Fitting a minibinder to a DUF3223 protein from Roseobacter

How do you get a small protein to settle on a surface that water already suits? Our target, a DUF3223 domain-containing protein from Roseobacter sp., is rich in charged side chains, and a binder must repay the cost of stripping water from any that it covers. We mutate a helical minibinder of 82 residues, comparing each mutant with the best so far, the working design. All structures and binding effects here are computed estimates that only experiments could confirm.

Here is the target: MARKIPVTVGGIEYESKKDAIEHFKKMLNRYDIGDRVSAGDQAELHELVKRHPEAEARIGTGVESFSVRDGDFGTQCFSITRLDGTTQNFSFRACI

And here is the starting binder: SLTPAQLARILLNAAEKGYDLDQALTKLEEFRKRHPNLVSPEFVEQFREVVESDDDDAMKEFEQLAIEFIRDVIIPNGLLNQ

Backbone model:
Amino acid sequence: MARKIPVTVGGIEYESKKDAIEHFKKMLNRYDIGDRVSAGDQAELHELVKRHPEAEARIGTGVESFSVRDGDFGTQCFSITRLDGTTQNFSFRACI
Amino acid sequence: SLTPAQLARILLNAAEKGYDLDQALTKLEEFRKRHPNLVSPEFVEQFREVVESDDDDAMKEFEQLAIEFIRDVIIPNGLLNQ
């Protein structure tokens, strides 16, 4: 049996990685490609992206906002709009 | 609709490009329905089991299955440019 290891993102504790994955998967699925995410979701994603193994590279010049953008051929992923106007997709799974 | 090469790219790049693995899985299942002679339900289930695992290596395992798809399905059937 797999051992459950709690995951904490921005002060919110998930009982397991699977629970955290389900949370951010549901969050992603509430949007369409091109949508800017809500203010509440942006705060959660900001805390999430800091956990990314390459967080410094993903964040770059700083986070202006989060949105949902096209990955490949109509797939959805979370994306950072940086302070310099560039954008950077990131995997929420990589942050958990 | 996706070509075989486009599907291979989606499967191979899912973790690196940042889109959710469930979306890649959905694209694979849609492709299977259109091309049942290229992709079996059992093959789709291998990907699904990886996506549903609580394994730290799930994204790497998904990528490995995508490599196997290219090696075992795409290349032998001459589909790399399709």

The starting binder has no reliably predicted position on the target, so we cannot say what its residues touch. We begin with Asp56→Ser, in a binder loop. This variant is predicted to leave the binder about as able to bind the target as before. Trading a negative charge for a small hydroxyl group yields no defined interface, and we keep the starting sequence.

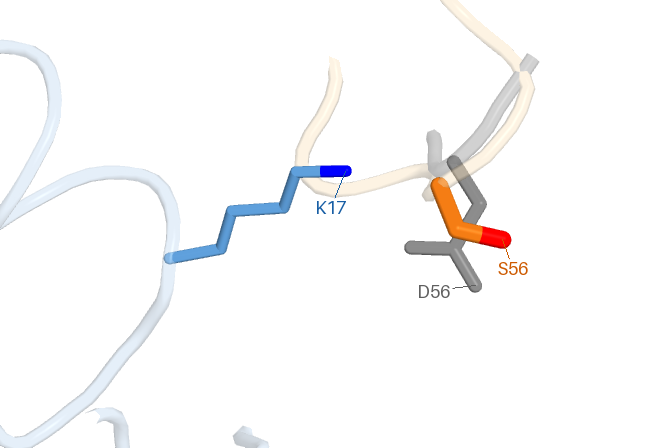
Asp56→Ser near target Lys17, with the old side chain in gray, the new one in orange and the target's residues in blue. Here and below, any dashes link polar atoms that lie close in one sampled model; some don't hold up in repeat predictions, and the text doesn't count them.

Next comes Gln23→Glu + Lys27→His + Glu52→Leu, in the binder's second and third helices, where contacts are unknown. What these mutations do to predicted binding is weaken it. The second helix becomes more negative and the third more hydrophobic, but without a dependable complex we cannot tell which matters.

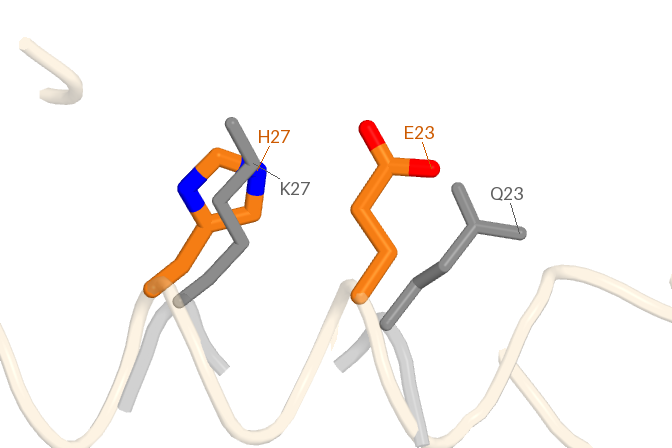
Gln23→Glu + Lys27→His, with the old binder overlaid on the new pose and no target residue near enough to draw.

Gln6→Val + Ala15→Gln alters two residues of the first helix, neither with an assignable partner. Under this pair, modelled binding is worse. Placement remains uncertain, though valine's modest taste for helices could contribute.

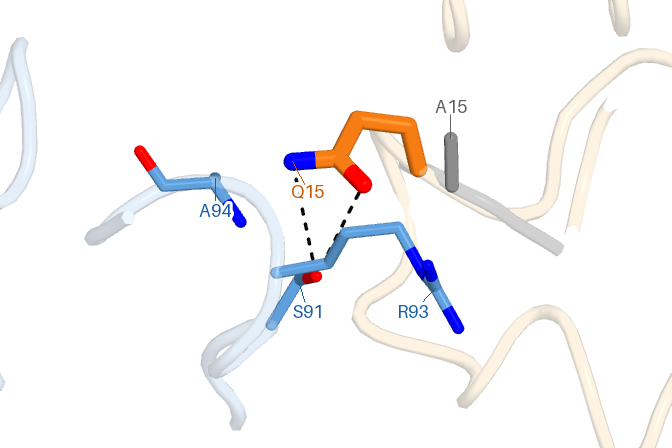
Ala15→Gln, with target Ser91, Arg93 and Ala94.

Now take Lys17→Phe + Tyr19→Phe + Met59→Asp, in the first helix, the following loop and the fourth helix, again without known partners. Computed binding after these mutations deteriorates. No trustworthy interface emerges to explain why.

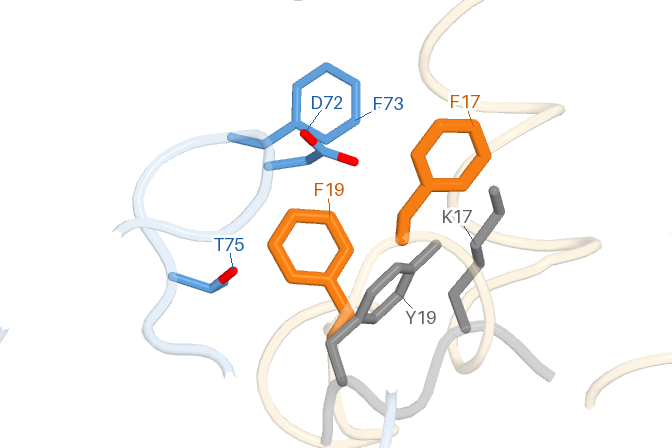
Lys17→Phe + Tyr19→Phe, with target Asp72, Phe73 and Thr75 and the old binder overlaid on the new pose.

Asp22→Asn neutralizes a second-helix residue whose contacts are undetermined. The variant is expected to leave the binder less able to bind the target. Since the shape hardly changes, the charge may be useful, although no defined contact shows how.

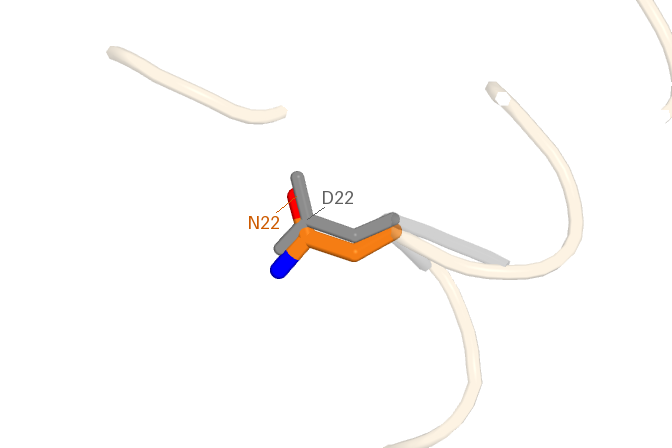
Asp22→Asn, with the old binder superimposed on the new pose and no target residue within drawing range.

Glu52→Val replaces an acid of the third helix, also of unknown contacts, with a branched hydrocarbon. Its predicted effect is to leave binding much as it is. The binder still finds no definite place, and the mutation is not kept.

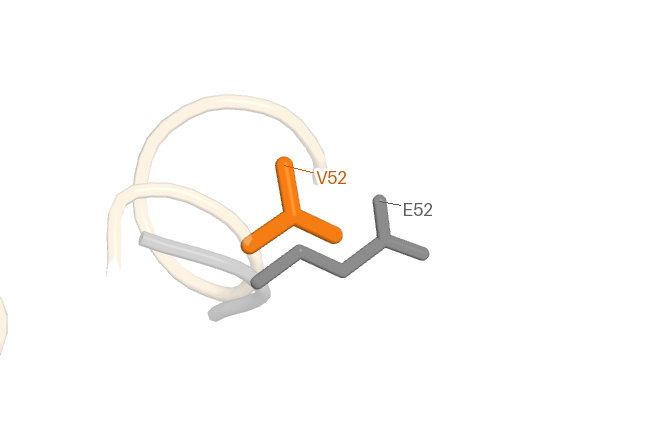
Glu52→Val, with no target residue close enough to show.

Gln23→Ile removes an amide from the second helix, where we have no partner to name. Under this mutation, computed binding is worse. Losing a hydrogen-bonding group might matter, but the complex is too uncertain to say.

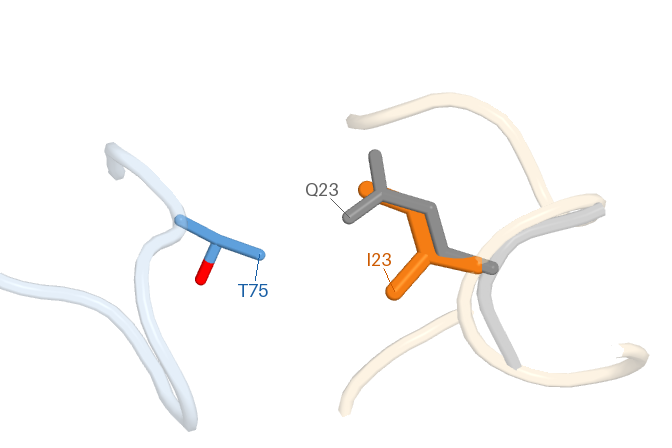
Gln23→Ile near target Thr75, with the old binder overlaid on the new pose.

Arg9→Tyr + Tyr19→Phe + Asp22→Asn spans the first two helices and their connecting loop, all still without assigned contacts. Predicted binding after this combination declines, and the docking stays unresolved. Asp22→Asn is unfavorable alone and may account for part of the loss.

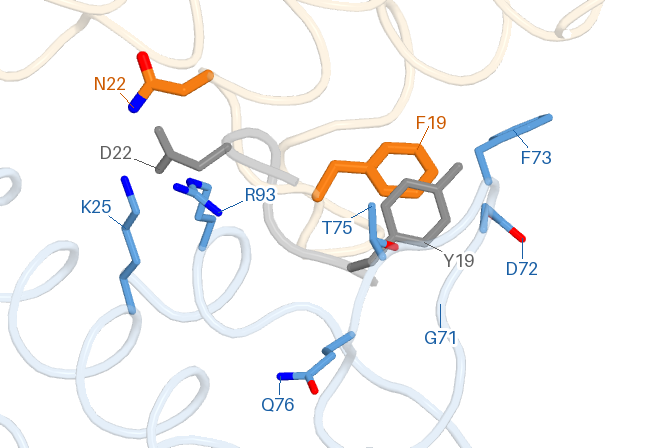
Tyr19→Phe + Asp22→Asn, with target residues including Lys25, Gly71, Asp72 and Arg93.

Asp54→Tyr puts an aromatic ring in place of a loop acid with no established partner. This variant is predicted to leave the binder far better able to bind the target. We now have a defined complex, in which binder Tyr54 lies against Lys18 and Ile21 of a target helix and hydrogen bonds to its Glu22. The ring probably covers the isoleucine and the lysine's hydrocarbon stem while the hydroxyl reaches an acid that aspartate would tend to repel. This mutant becomes the working design.

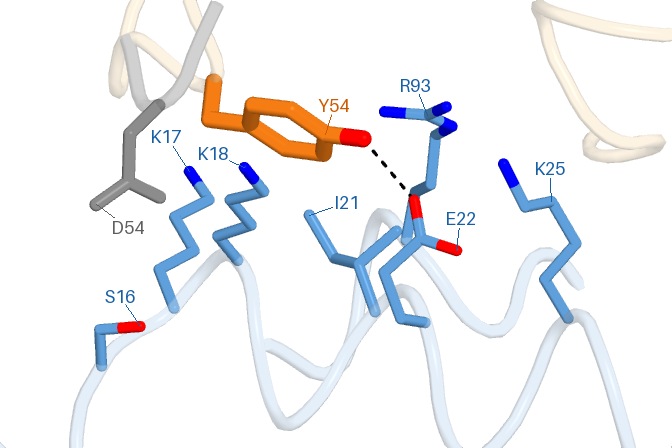
Asp54→Tyr, with target residues including Lys18, Ile21 and Glu22.

Val51→Ile enlarges a third-helix residue that only grazes target Arg93. What it does to modelled binding is weaken it. Isoleucine makes the same marginal contact, so the interface offers no explanation, and we keep valine.

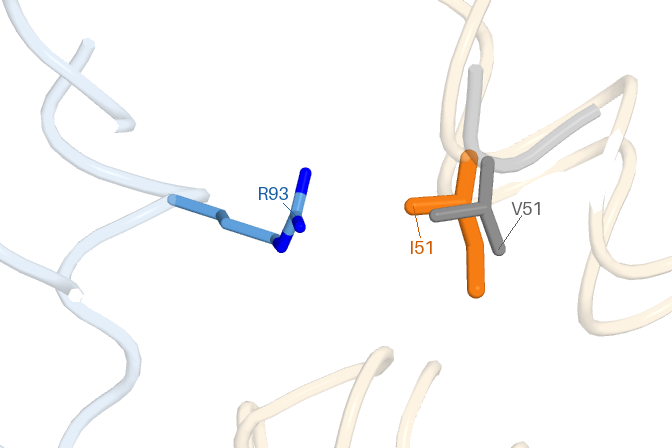
Val51→Ile beside target Arg93.

Consider Leu21→Ala + Gln23→His + Asp55→Pro. In the binder's second helix, Leu21 rests on target Arg93, while Gln23 lies against target Thr75 and Gln76 and hydrogen bonds to the latter's backbone. Binder Asp55, in a loop, brushes target Lys17. Under these mutations, predicted binding is far worse, and the binder loses its defined position. Lost leucine packing, a disturbed hydrogen bond or a loop constrained by proline could each be responsible.

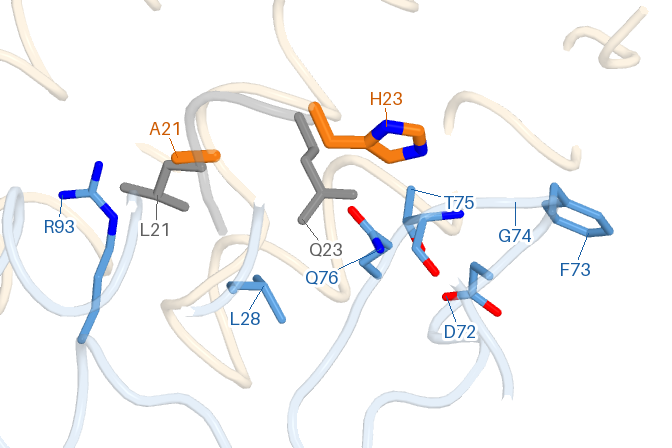
Leu21→Ala + Gln23→His overlaid on the earlier design's pose, with target residues including Thr75, Gln76 and Arg93.

We turn to Lys17→Gln + Asp20→Glu + Met59→Leu. Binder Lys17 has no persistent target contact, binder Asp20 reaches from its loop to touch target Phe92 and form a salt bridge with target Arg93, and binder Met59 sits against target Arg93 and Ala94. Computed binding after these mutations improves, and all three enter the working design.

Binder Gln17 now skims target Cys77, Asn89 and Phe90, while Leu59 keeps methionine's partners. Binder Glu20 lies against target Lys25 and Leu28, and its backbone hydrogen bonds to that of target Gln76. Nearby, binder Gln23 gains hydrogen bonds to target Asn29 and Gln76 but stops packing against Thr75. Binder Asp22 gives up its packing against target Lys25 and its salt bridge to Arg93. The region seems to settle into a better hydrogen-bonding arrangement, though we cannot credit any single mutation.

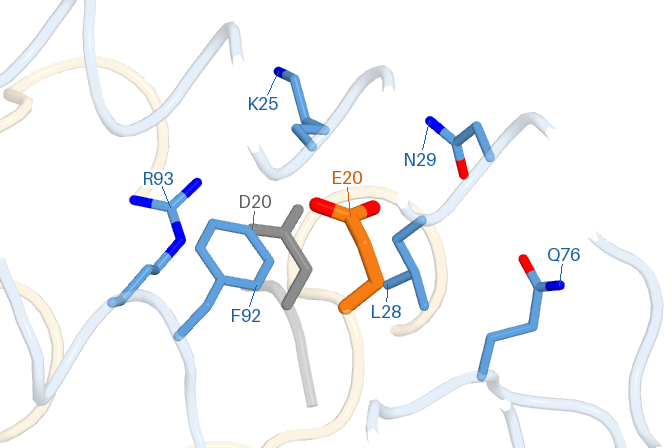
Asp20→Glu, with target Lys25, Leu28, Asn29, Gln76, Phe92 and Arg93.

Tyr54→Asp restores the original acid where the binder's ring meets target Lys18 and Ile21 and hydrogen bonds to Glu22. The variant is expected to leave the binder far less able to bind the target. No reliable placement survives, which suggests that the tyrosine anchors the complex even with the three newer mutations present.

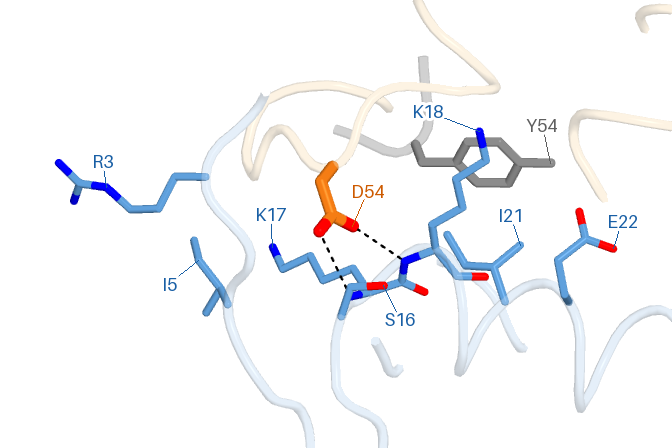
Tyr54→Asp, with target residues including Lys18, Ile21 and Glu22.

Now for Arg9→Asn + Tyr19→Phe. Binder Arg9 forms a salt bridge with target Asp72 and leans on Phe73. Binder Tyr19 lies against target Gly71, Asp72 and Thr75, hydrogen bonding to Asp72 and the Gly71 backbone. What this pair does to predicted binding is weaken it greatly, leaving the complex undefined. Asparagine lacks arginine's charge and reach, and phenylalanine lacks the hydroxyl, so either could loosen the hold on this target strand.

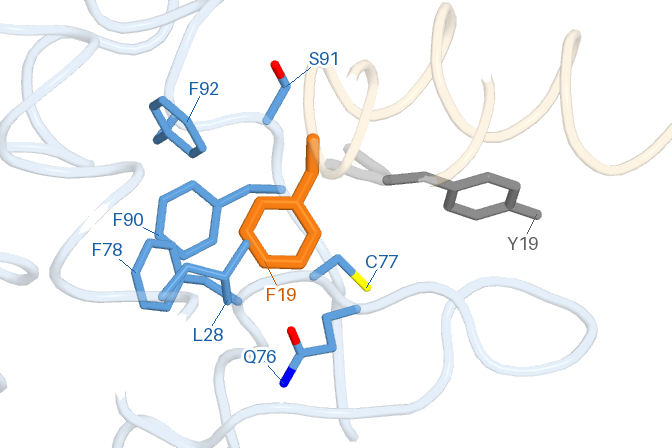
Tyr19→Phe overlaid on the earlier design's pose, with target residues including Leu28, Gln76 and Phe92.

Another mutant carries Ile10→Arg + Ala15→Trp + Glu20→Lys. Binder Ile10 rests against target Phe73, and binder Ala15 just reaches target Ser91. Binder Glu20 contacts target Lys25 and Leu28 and shares a backbone hydrogen bond with Gln76. Under these mutations, modelled binding is far worse, with no settled position. Plausible causes include a charge replacing hydrophobic packing, a bulky ring with too little room, and a lysine facing another lysine.

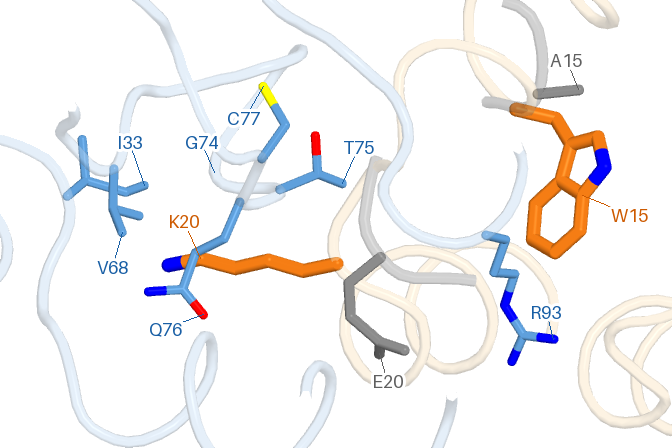
Ala15→Trp + Glu20→Lys superimposed on the earlier design's pose, with target residues including Thr75, Gln76 and Arg93.

Glu16→Ile + Asp22→Val changes two binder acids that form salt bridges with target Arg58 and Lys25, respectively. Predicted binding after this pair deteriorates sharply, and the docking becomes uncertain. Neither replacement can pair with a positive charge, and both branch close to the backbone, which may also unsettle their helices.

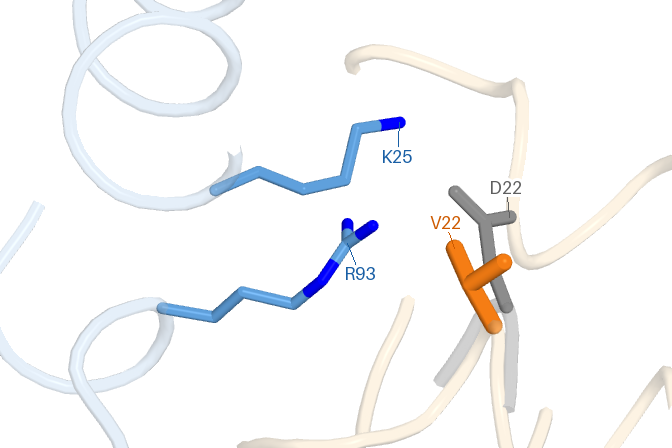
Asp22→Val overlaid on the earlier design's pose, with target Lys25 and Arg93.

In Val51→Ile + Asp55→Glu, the old valine lightly touches target Arg93, and the old aspartate now has no lasting target contact. This variant is predicted to leave the binder better able to bind the target, and we keep both mutations. Binder Ile51 still only grazes target Arg93, and Glu55 finds no steady partner. Elsewhere, binder Ile10 gains packing against target Asp72, while binder Tyr19 loses its hydrogen bond to that residue. These contacts do not explain the gain. Val51→Ile alone is unfavorable in an earlier background, so the difference may lie with Glu55, the pairing or the intervening mutations.

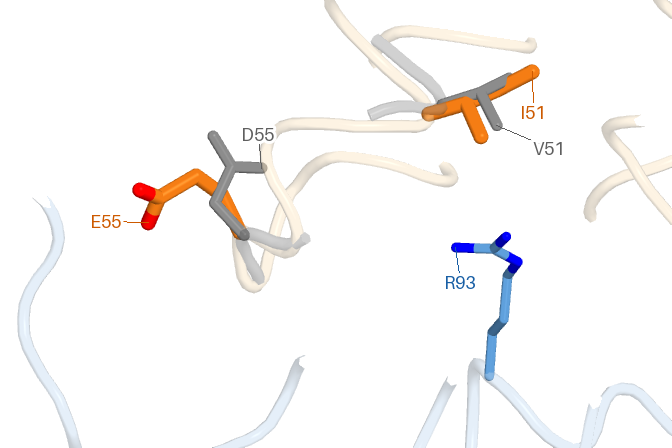
Val51→Ile + Asp55→Glu, with target Arg93.

That mutant is the best design overall, with a confidently modelled interface and far better predicted binding than the start. It carries Lys17→Gln + Asp20→Glu + Val51→Ile + Asp54→Tyr + Asp55→Glu + Met59→Leu.

Its sequence is: SLTPAQLARILLNAAEQGYELDQALTKLEEFRKRHPNLVSPEFVEQFREVIESYEDDALKEFEQLAIEFIRDVIIPNGLLNQ

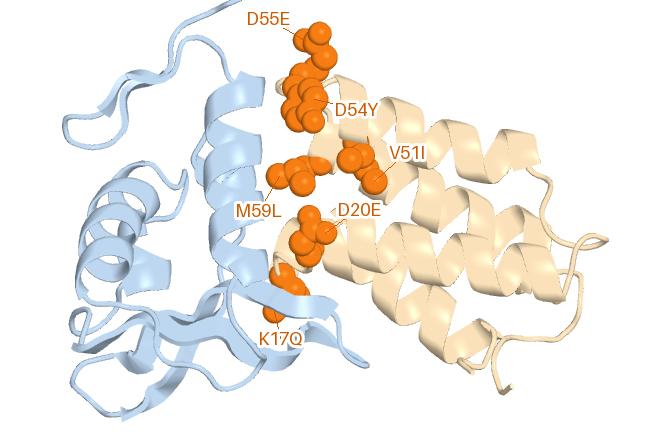
The whole final complex, with the target in pale blue, the binder in pale orange and side chains that differ from the start as orange spheres.

So what does this target want? Most clearly, the predictions favor tyrosine at binder position 54, offering a ring to target Lys18 and Ile21 and a hydrogen bond to Glu22. They also favor polar groups along the target's strands: binder Tyr19 bonding to the backbone of target Gly71, binder Glu20 pairing backbones with target Gln76, and the amide of binder Gln23 reaching target Asn29 and Gln76.

Around these, the favored design matches charges, with binder Arg9, Glu16, Asp22 and Asp56 facing target Asp72, Arg58, Lys25 and Lys17, respectively. Aliphatic side chains supply packing, binder Ile10 against target Phe73 and binder Leu21 and Leu59 against target Arg93. These preferences are less certain than the one at position 54, because they rest largely on modelled contacts and grouped mutations. The predictions argue against aspartate at position 54 and, more tentatively, against removing or reversing the binder's charges at 9, 16, 20 and 22, stripping the polar groups from 19 and 23, or putting small or charged residues where Ile10 and Leu21 pack.